# Substitutions in a minibinder against a Persicobacter SCP domain-containing protein

The surface in question belongs to an SCP domain-containing protein from Persicobacter. It spans a helix bearing aromatic and charged side chains, the loop that follows it, and a few nearby strand residues.

Target sequence, possibly a single domain of the protein: MTKIYFSILLFLLPFYSVRQKNEMKSYLEIVNAYRASKDLAPLKWDNYMYSFAQKRAEALQYEYSTAHFSKDWKINIQRQDDIRLNPIDVWMESPEYKKNLNSPYLVSSCIAKYEVEGTTYYVQLFR

Starting minibinder, 78 residues: MSRLSKIYGITTPEGAFDALKDGFSPEQQRQARIDVQDLFFAASTAEVFARAGRPEKAREAAQSARDVLASFLERVDR

Folding the sequences together gives this model.
Amino acid sequence: MTKIYFSILLFLLPFYSVRQKNEMKSYLEIVNAYRASKDLAPLKWDNYMYSFAQKRAEALQYEYSTAHFSKDWKINIQRQDDIRLNPIDVWMESPEYKKNLNSPYLVSSCIAKYEVEGTTYYVQLFR
Amino acid sequence: MSRLSKIYGITTPEGAFDALKDGFSPEQQRQARIDVQDLFFAASTAEVFARAGRPEKAREAAQSARDVLASFLERVDR
């Protein structure tokens, strides 16, 4: 019976979650380096929004859309198959998403990803 | 949730706040504006899962909305 292996897997889940969050925080550092070059204040990482971003990233596989948002939260989304592609670079190429990256009115942000069948979905939230 | 069923025709965060604000102090109104925005974000995510035929995921996403309401009610009951 595999109860011991199941328990080991459950123990490992928190470590994988922390690693993914730290990777996403490093992407926010890239955004903040860009913001510093434009004399903008850094966006603070927001753990509260992160849980919402994680759920939205998973939902993007069913409906790839920025619709149905609150007025106060801004969103950038990305869907990609190339694991070498940095979502920040893609968002910098889009006038609408770039507007969120360099907004002087936003103060906090987070980024989440969800991977399914070789595709990665990213969500960045701001407020 | 039965309390929210009395909020007729509400499809926006602003409409939801307007329906609720008359019972709140100015400080409660400021917090309610924030909570309503968070509620709609969580609800929109749950709606995507529901349309996709994923009721368990929809309920998980809706848990965030319920948590926002519970926190708000706890604050106003103090």
């Amino acid at each position: 019976m595999t109860k011991i292996y199941f328990s080991i897997l459950l123990f490992l889940l928190p470590f994988y979650s922390v690693r993914q969050k730290n990777e996403m925080k490093s992407y926010l550092e890239i955004v903040n380096a860009y913001r510093a070059s434009k004399d903008l204040a850094p966006l603070k990482w927001d753990n509260y929004m992160y849980s919402f971003a994680q759920k939205r990233a998973e939902a993007l596989q069913y409906e790839y859309s920025t619709a149905h948002f609150s007025k106060d939260w801004k969103i950038n989304i990305q869907r990609q198959d190339d694991i070498r592609l940095n979502p920040i670079d893609v968002w910098m190429e889009s006038p609408e998403y770039k507007k969120n990256l360099n907004s002087p009115y936003l103060v906090s942000s987070c980024i989440a990803k969800y991977e399914v069948e070789g595709t990665t979905y990213y969500v960045q939230l701001f407020r | 949730m039965s309390r929210l069923s009395k909020i007729y025709g509400i499809t926006t965060p602003e409409g939801a706040f307007d329906a609720l604000k008359d019972g709140f102090s100015p400080e409660q109104q400021r917090q309610a504006r924030i909570d309503v925005q968070d509620l709609f974000f969580a609800a929109s995510t749950a709606e995507v899962f529901a349309r996709a035929g994923r009721p368990e995921k929809a309920r998980e996403a809706a848990q965030s909305a319920r948590d926002v309401l519970a926190s708000f009610l706890e604050r106003v009951d103090r």

All structures and outcomes here were computed, and no affinity was measured. A script chose the substitutions and applied them to the template, meaning the best design up to that point. Substitutions always refer to the binder.

## Trial 1: F41L and V68K

Phe41 in helix 3 became a smaller leucine, and Val68 in helix 4 a charged lysine. The starting design could not be placed reliably on the target, so neither old residue had assignable contacts. The pair ranked worse and was dropped. Its placement was also uncertain, leaving the loss unexplained.

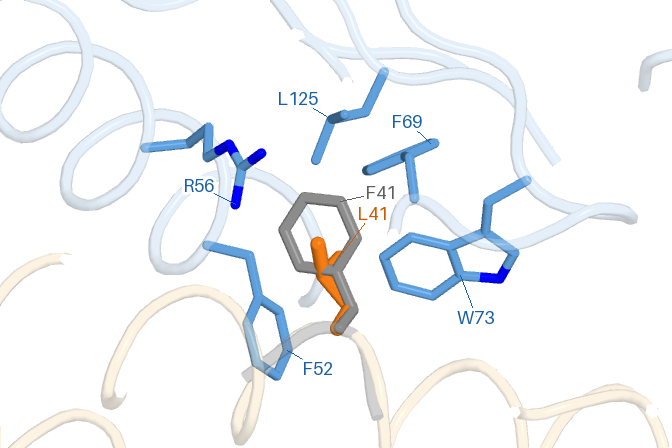
F41L, with the old side chain in gray, the new one in orange, and target Phe52, Arg56, Phe69, Trp73 and Leu125 in blue. Each close-up shows one of several predicted models, with close polar atoms joined by dashes; the discussion ignores those that don't recur across predictions.

## Trial 2: F40Y and A42Y

Two tyrosines entered helix 3, adding a hydroxyl at Phe40 and a whole ring at Ala42. Predicted affinity was lower. With no dependable pose, neither substitution could be singled out.

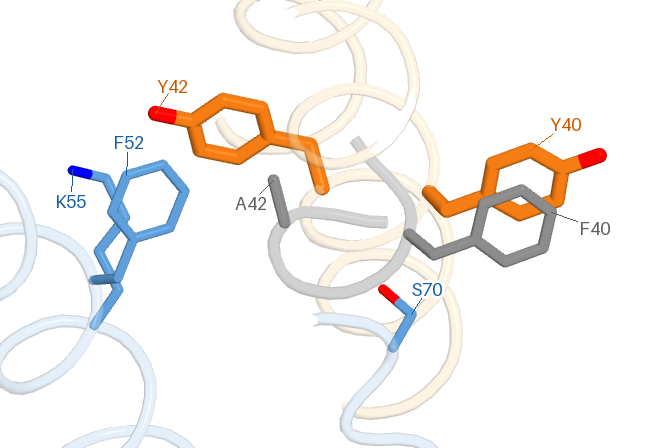
F40Y and A42Y with target Phe52, Lys55 and Ser70.

## Trial 3: T45E and R54I

Thr45 in helix 3 became glutamate and Arg54 in the following loop became isoleucine, making the binder more negative. This was predicted to be damaging, although no reliable contacts linked the loss to charge.

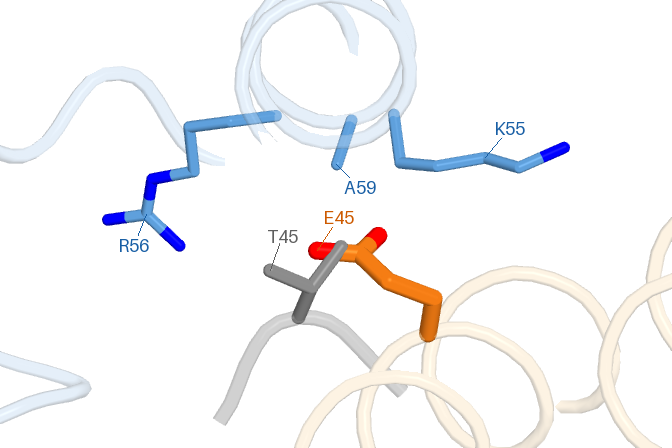
T45E with target Lys55, Arg56 and Ala59.

## Trial 4: E47D and A61Y

Glu47 in helix 3 was shortened to aspartate, while Ala61 in helix 4 grew into tyrosine. By the model, the variant was less likely to bind. How it sat on the target remained unresolved.

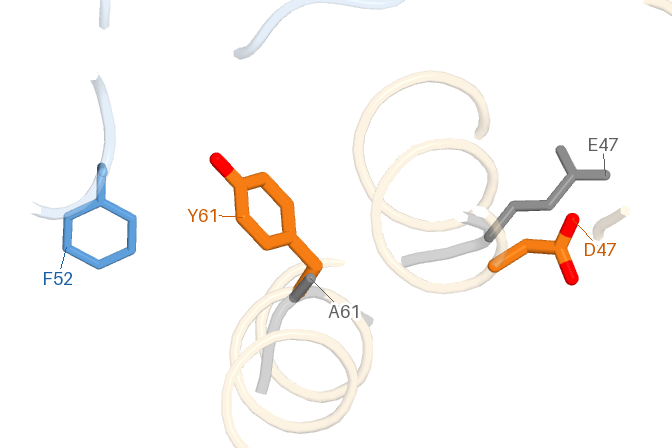
E47D and A61Y with target Phe52, the old binder superimposed on the new pose.

## Trial 5: F41L and F49L

Leucines replaced Phe41 and Phe49 in helix 3, removing two rings while keeping both sites hydrophobic. The pair was predicted to be tolerated, ranking about level with the template. It produced no trustworthy pose and was not carried forward.

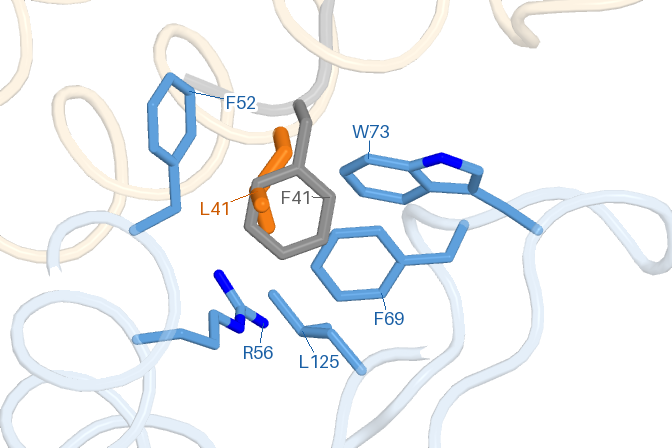
F41L with target Phe52, Arg56, Phe69, Trp73 and Leu125.

## Trial 6: F49L

Phe49 alone was changed to leucine. The result was a predicted loss. Leu41 may therefore have offset this substitution in trial 5, though neither model was reliable enough to show how.

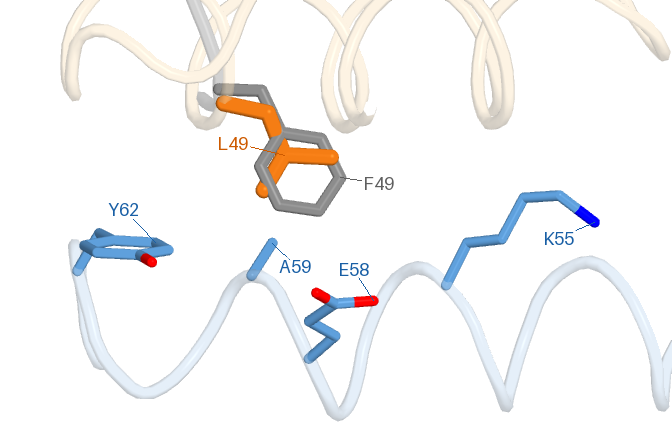
F49L with target Lys55, Glu58, Ala59 and Tyr62.

## Trial 7: F49M and S64Y

Phe49 became a flexible methionine, and Ser64 in helix 4 a bulky tyrosine. The variant ranked worse, again without interpretable contacts. The starting sequence remained the template.

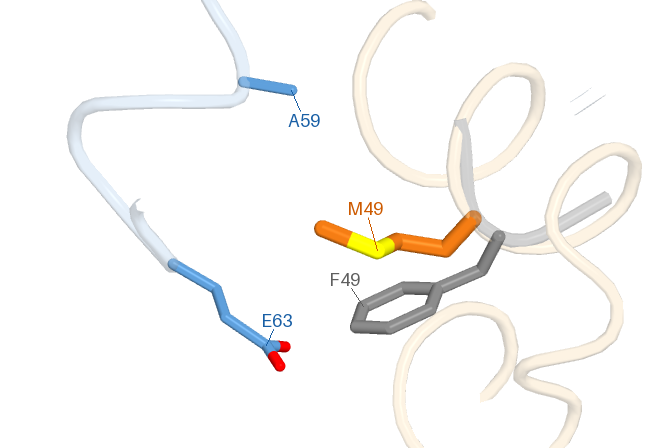
F49M with target Ala59 and Glu63, the old binder superimposed on the new pose.

## Trial 8: Q37N and D38G

In helix 3, Gln37 was shortened to asparagine and Asp38 lost its side chain. Neither had known partners on the target. Predicted affinity was far higher, and the variant became the template.

The binder now adopted a well-defined pose. Asn37 hydrogen-bonded to target Ser70 and Asp72 and to the backbone of Lys71 and Asp72, while resting against Trp73. Gly38 just grazed target Tyr48, Phe52 and Trp73. The short amide plausibly suited the polar loop, and glycine may have avoided burying a carboxylate among aromatic rings. Their separate contributions were not tested.

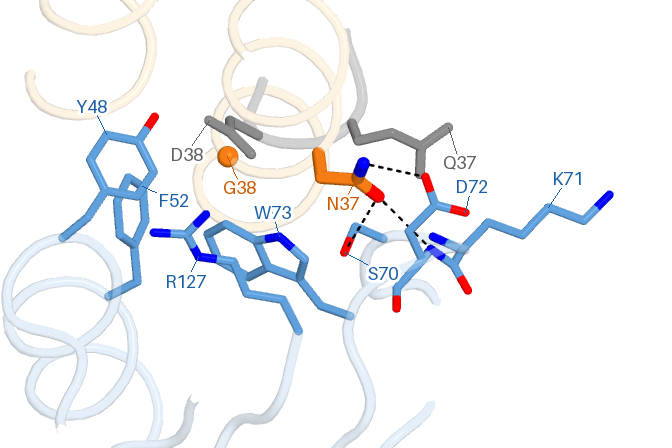
Q37N and D38G with target Tyr48, Phe52, Ser70, Lys71, Asp72, Trp73 and Arg127.

## Trial 9: R66I

Arg66 in helix 4, which had no persistent contact with the target, became isoleucine. The substitution was predicted to be advantageous and was kept.

Ile66 found no lasting partner either. Elsewhere, binder Ser44 switched its hydrogen bond from target Arg56 to the backbone of Phe69. An indirect effect through the binder's helices is possible, but the contacts did not establish a cause.

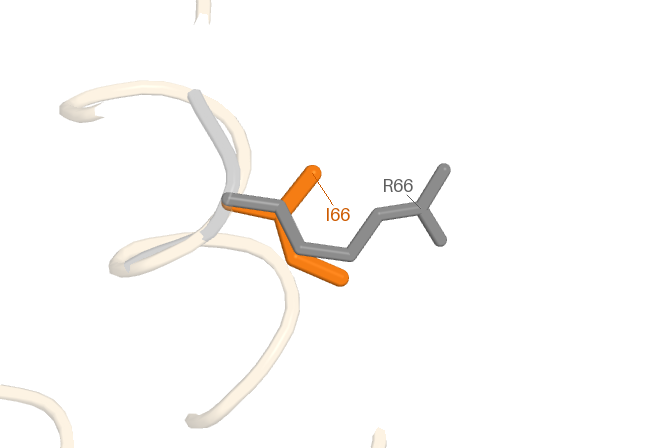
R66I, with no target residue near enough to be drawn.

## Trial 10: E47S and F49Y

Glu47, which only brushed target Phe69, became serine. Phe49, which lay against Glu58, Ala59 and Tyr62 of the target helix, became tyrosine. Together they ranked worse, and the template stood.

Ser47 made no consistent contact. Tyr49 still met target Ala59 and Tyr62 and hydrogen-bonded to the backbone of Lys55 and Ala59, but no longer rested on Glu58. Binder Glu14 also lost its packing against target Lys71. The new bonds may not have repaid these losses.

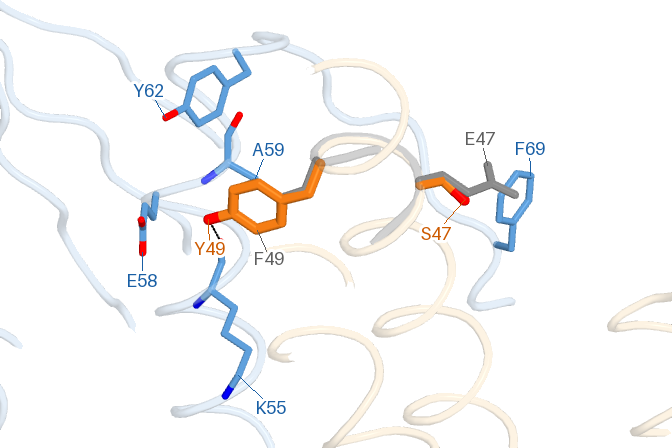
E47S and F49Y with target Lys55, Glu58, Ala59, Tyr62 and Phe69.

## Trial 11: F49Y

Phe49, seated on target Glu58, Ala59 and Tyr62, became tyrosine with Glu47 left intact. Predicted affinity was lower, so the variant was set aside.

Tyr49 formed the same two backbone hydrogen bonds, while both it and binder Lys57 lost packing against target Glu58. A hydroxyl must shed water to enter an interface, which may be why the extra bonds brought no benefit in this background.

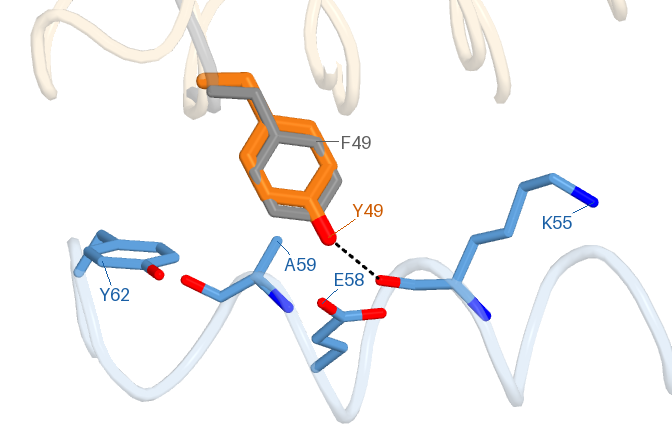
F49Y with target Lys55, Glu58, Ala59 and Tyr62.

## Trial 12: F24L and F49Y

Phe24, a binder loop residue with no stable target contact, became leucine. Tyrosine again replaced Phe49 beside target Glu58, Ala59 and Tyr62. This combination gave a predicted gain, and both substitutions entered the template.

Leu24 stayed out of the interface. Tyr49 lay against target Ala59 and Tyr62 and bonded to the backbone of Lys55. Binder Ala43 reached target Phe69 and binder Glu14 formed a salt bridge with Lys71, although the bridge from binder Arg33 to target Asp72 disappeared. Only F24L distinguished this design from trial 11, so it made the difference when Tyr49 was present, perhaps by adjusting the binder's own packing. It was never tested alone.

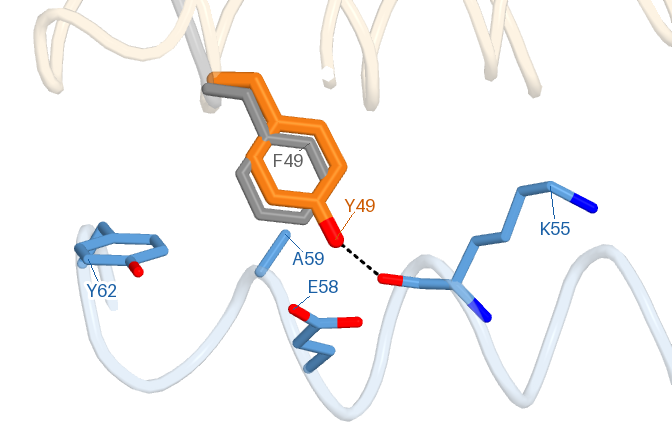
F49Y with target Lys55, Glu58, Ala59 and Tyr62.

## Trial 13: F40W

Phe40 in helix 3, which leaned on target Phe69, was enlarged to tryptophan. The model rated this variant far less likely to bind, and it was discarded.

Trp40 still touched Phe69, but binder Pro13, Ala43 and Ala65 lost their respective contacts with target Lys71, Phe69 and Phe52. The larger indole probably shifted how the binder sat against the loop.

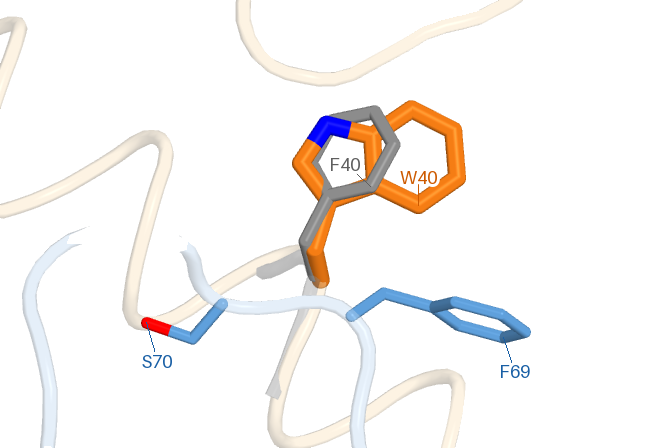
F40W with target Phe69 and Ser70.

## Trial 14: G38P

Gly38, in light contact with target Phe52 and Trp73, became proline. A large predicted loss followed, and glycine stayed.

Pro38 packed against target Tyr48, Phe52 and Trp73, yet binder Ile34 came away from Tyr48 and Arg127, and binder Pro13 from Lys71. Proline adds bulk and lacks the amide hydrogen used in helical bonding, and either feature could have disturbed the fit of helix 3.

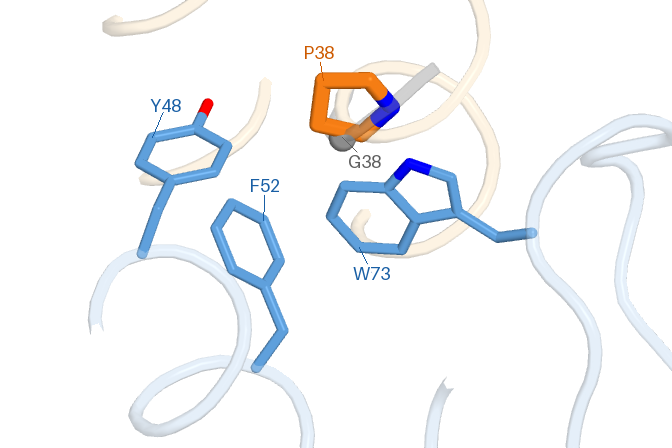
G38P with target Tyr48, Phe52 and Trp73.

## Trial 15: E14Y and G38W

Glu14 in helix 2, salt-bridged to target Lys71, became tyrosine. Gly38, at the edge of target Phe52 and Trp73, became tryptophan. The pair was predicted to be severely damaging and was not kept.

Tyr14 lost touch with the target. Trp38 reached target Tyr48, Met49, Phe52, Trp73 and Leu125, but binder Ile34 and Pro13 lost the same contacts as with proline. That repetition suggests bulk at position 38 pushed neighboring surfaces apart, though the missing salt bridge may also have mattered.

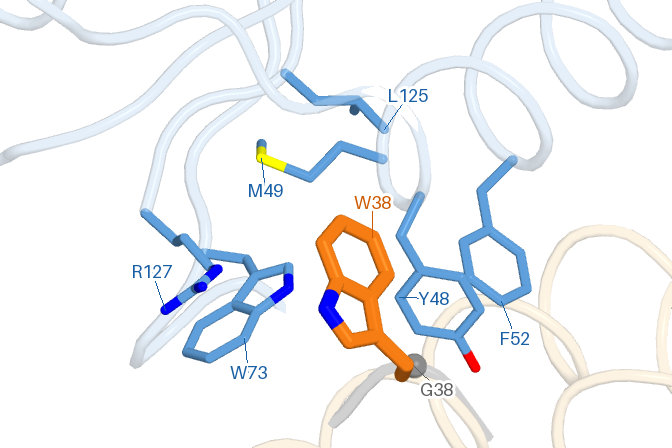
G38W with target Tyr48, Met49, Phe52, Trp73, Leu125 and Arg127.

## Trial 16: F41L

Phe41, nestled among target Phe52, Arg56, His68, Ser70, Trp73, Ile75 and Leu125, became leucine. Predicted affinity was far lower, leaving the template unchanged.

Leu41 retained only Arg56, Trp73 and Leu125, and binder Asn37 lost its bond to the backbone of target Lys71. Leucine was probably too small for this largely hydrophobic pocket. Its apparent tolerance in trial 5 came in a binder with no settled pose, which may have had no such fit to lose.

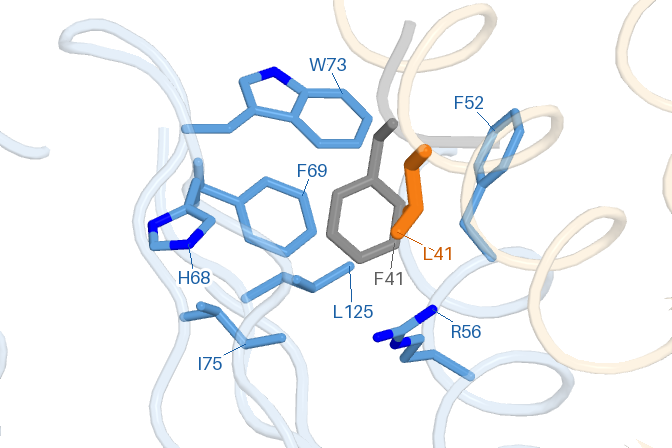
F41L with target Phe52, Arg56, His68, Phe69, Trp73, Ile75 and Leu125.

## The final design and what the predictions favor

The best design came from trial 12 and carried F24L, Q37N, D38G, F49Y and R66I. It ranked far better than the start, with a confidently predicted interface.

Final sequence: MSRLSKIYGITTPEGAFDALKDGLSPEQQRQARIDVNGLFFAASTAEVYARAGRPEKAREAAQSAIDVLASFLERVDR

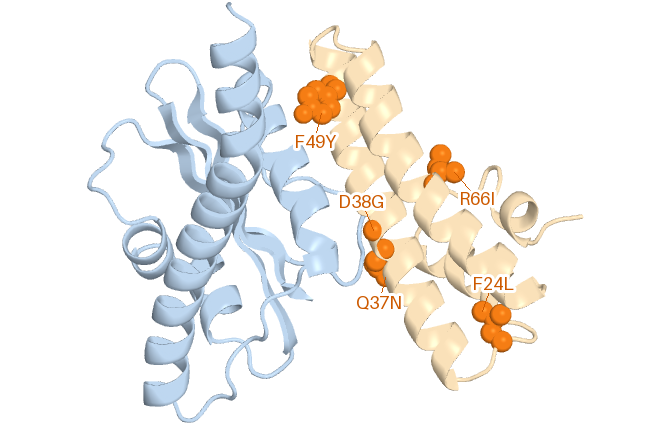
The whole final complex, with the target in pale blue, the binder in pale orange and side chains that differ from the start as orange spheres.

The predictions favored an interface carried by binder helix 3. At its center, Phe41 filled the pocket around target Phe52 and Trp73. Beside it, the favored pairing was a short amide at position 37, bonded to the target loop, and glycine at 38, leaving room for the target's aromatic rings. Position 40 did better with phenylalanine than tryptophan against target Phe69.

At position 49, an aromatic ring lay against the target helix, with tyrosine favored only alongside Leu24. Binder Glu14, Arg51 and Lys57 formed salt bridges with target Lys71, Glu63 and Glu58, respectively, although none was tested in isolation.

The models argued against shrinking Phe41, enlarging Phe40, or placing proline or, probably, any bulky residue at 38. Extra contacts at that site came with the loss of neighboring ones, so the predictions favored preserving the fit of the whole helix.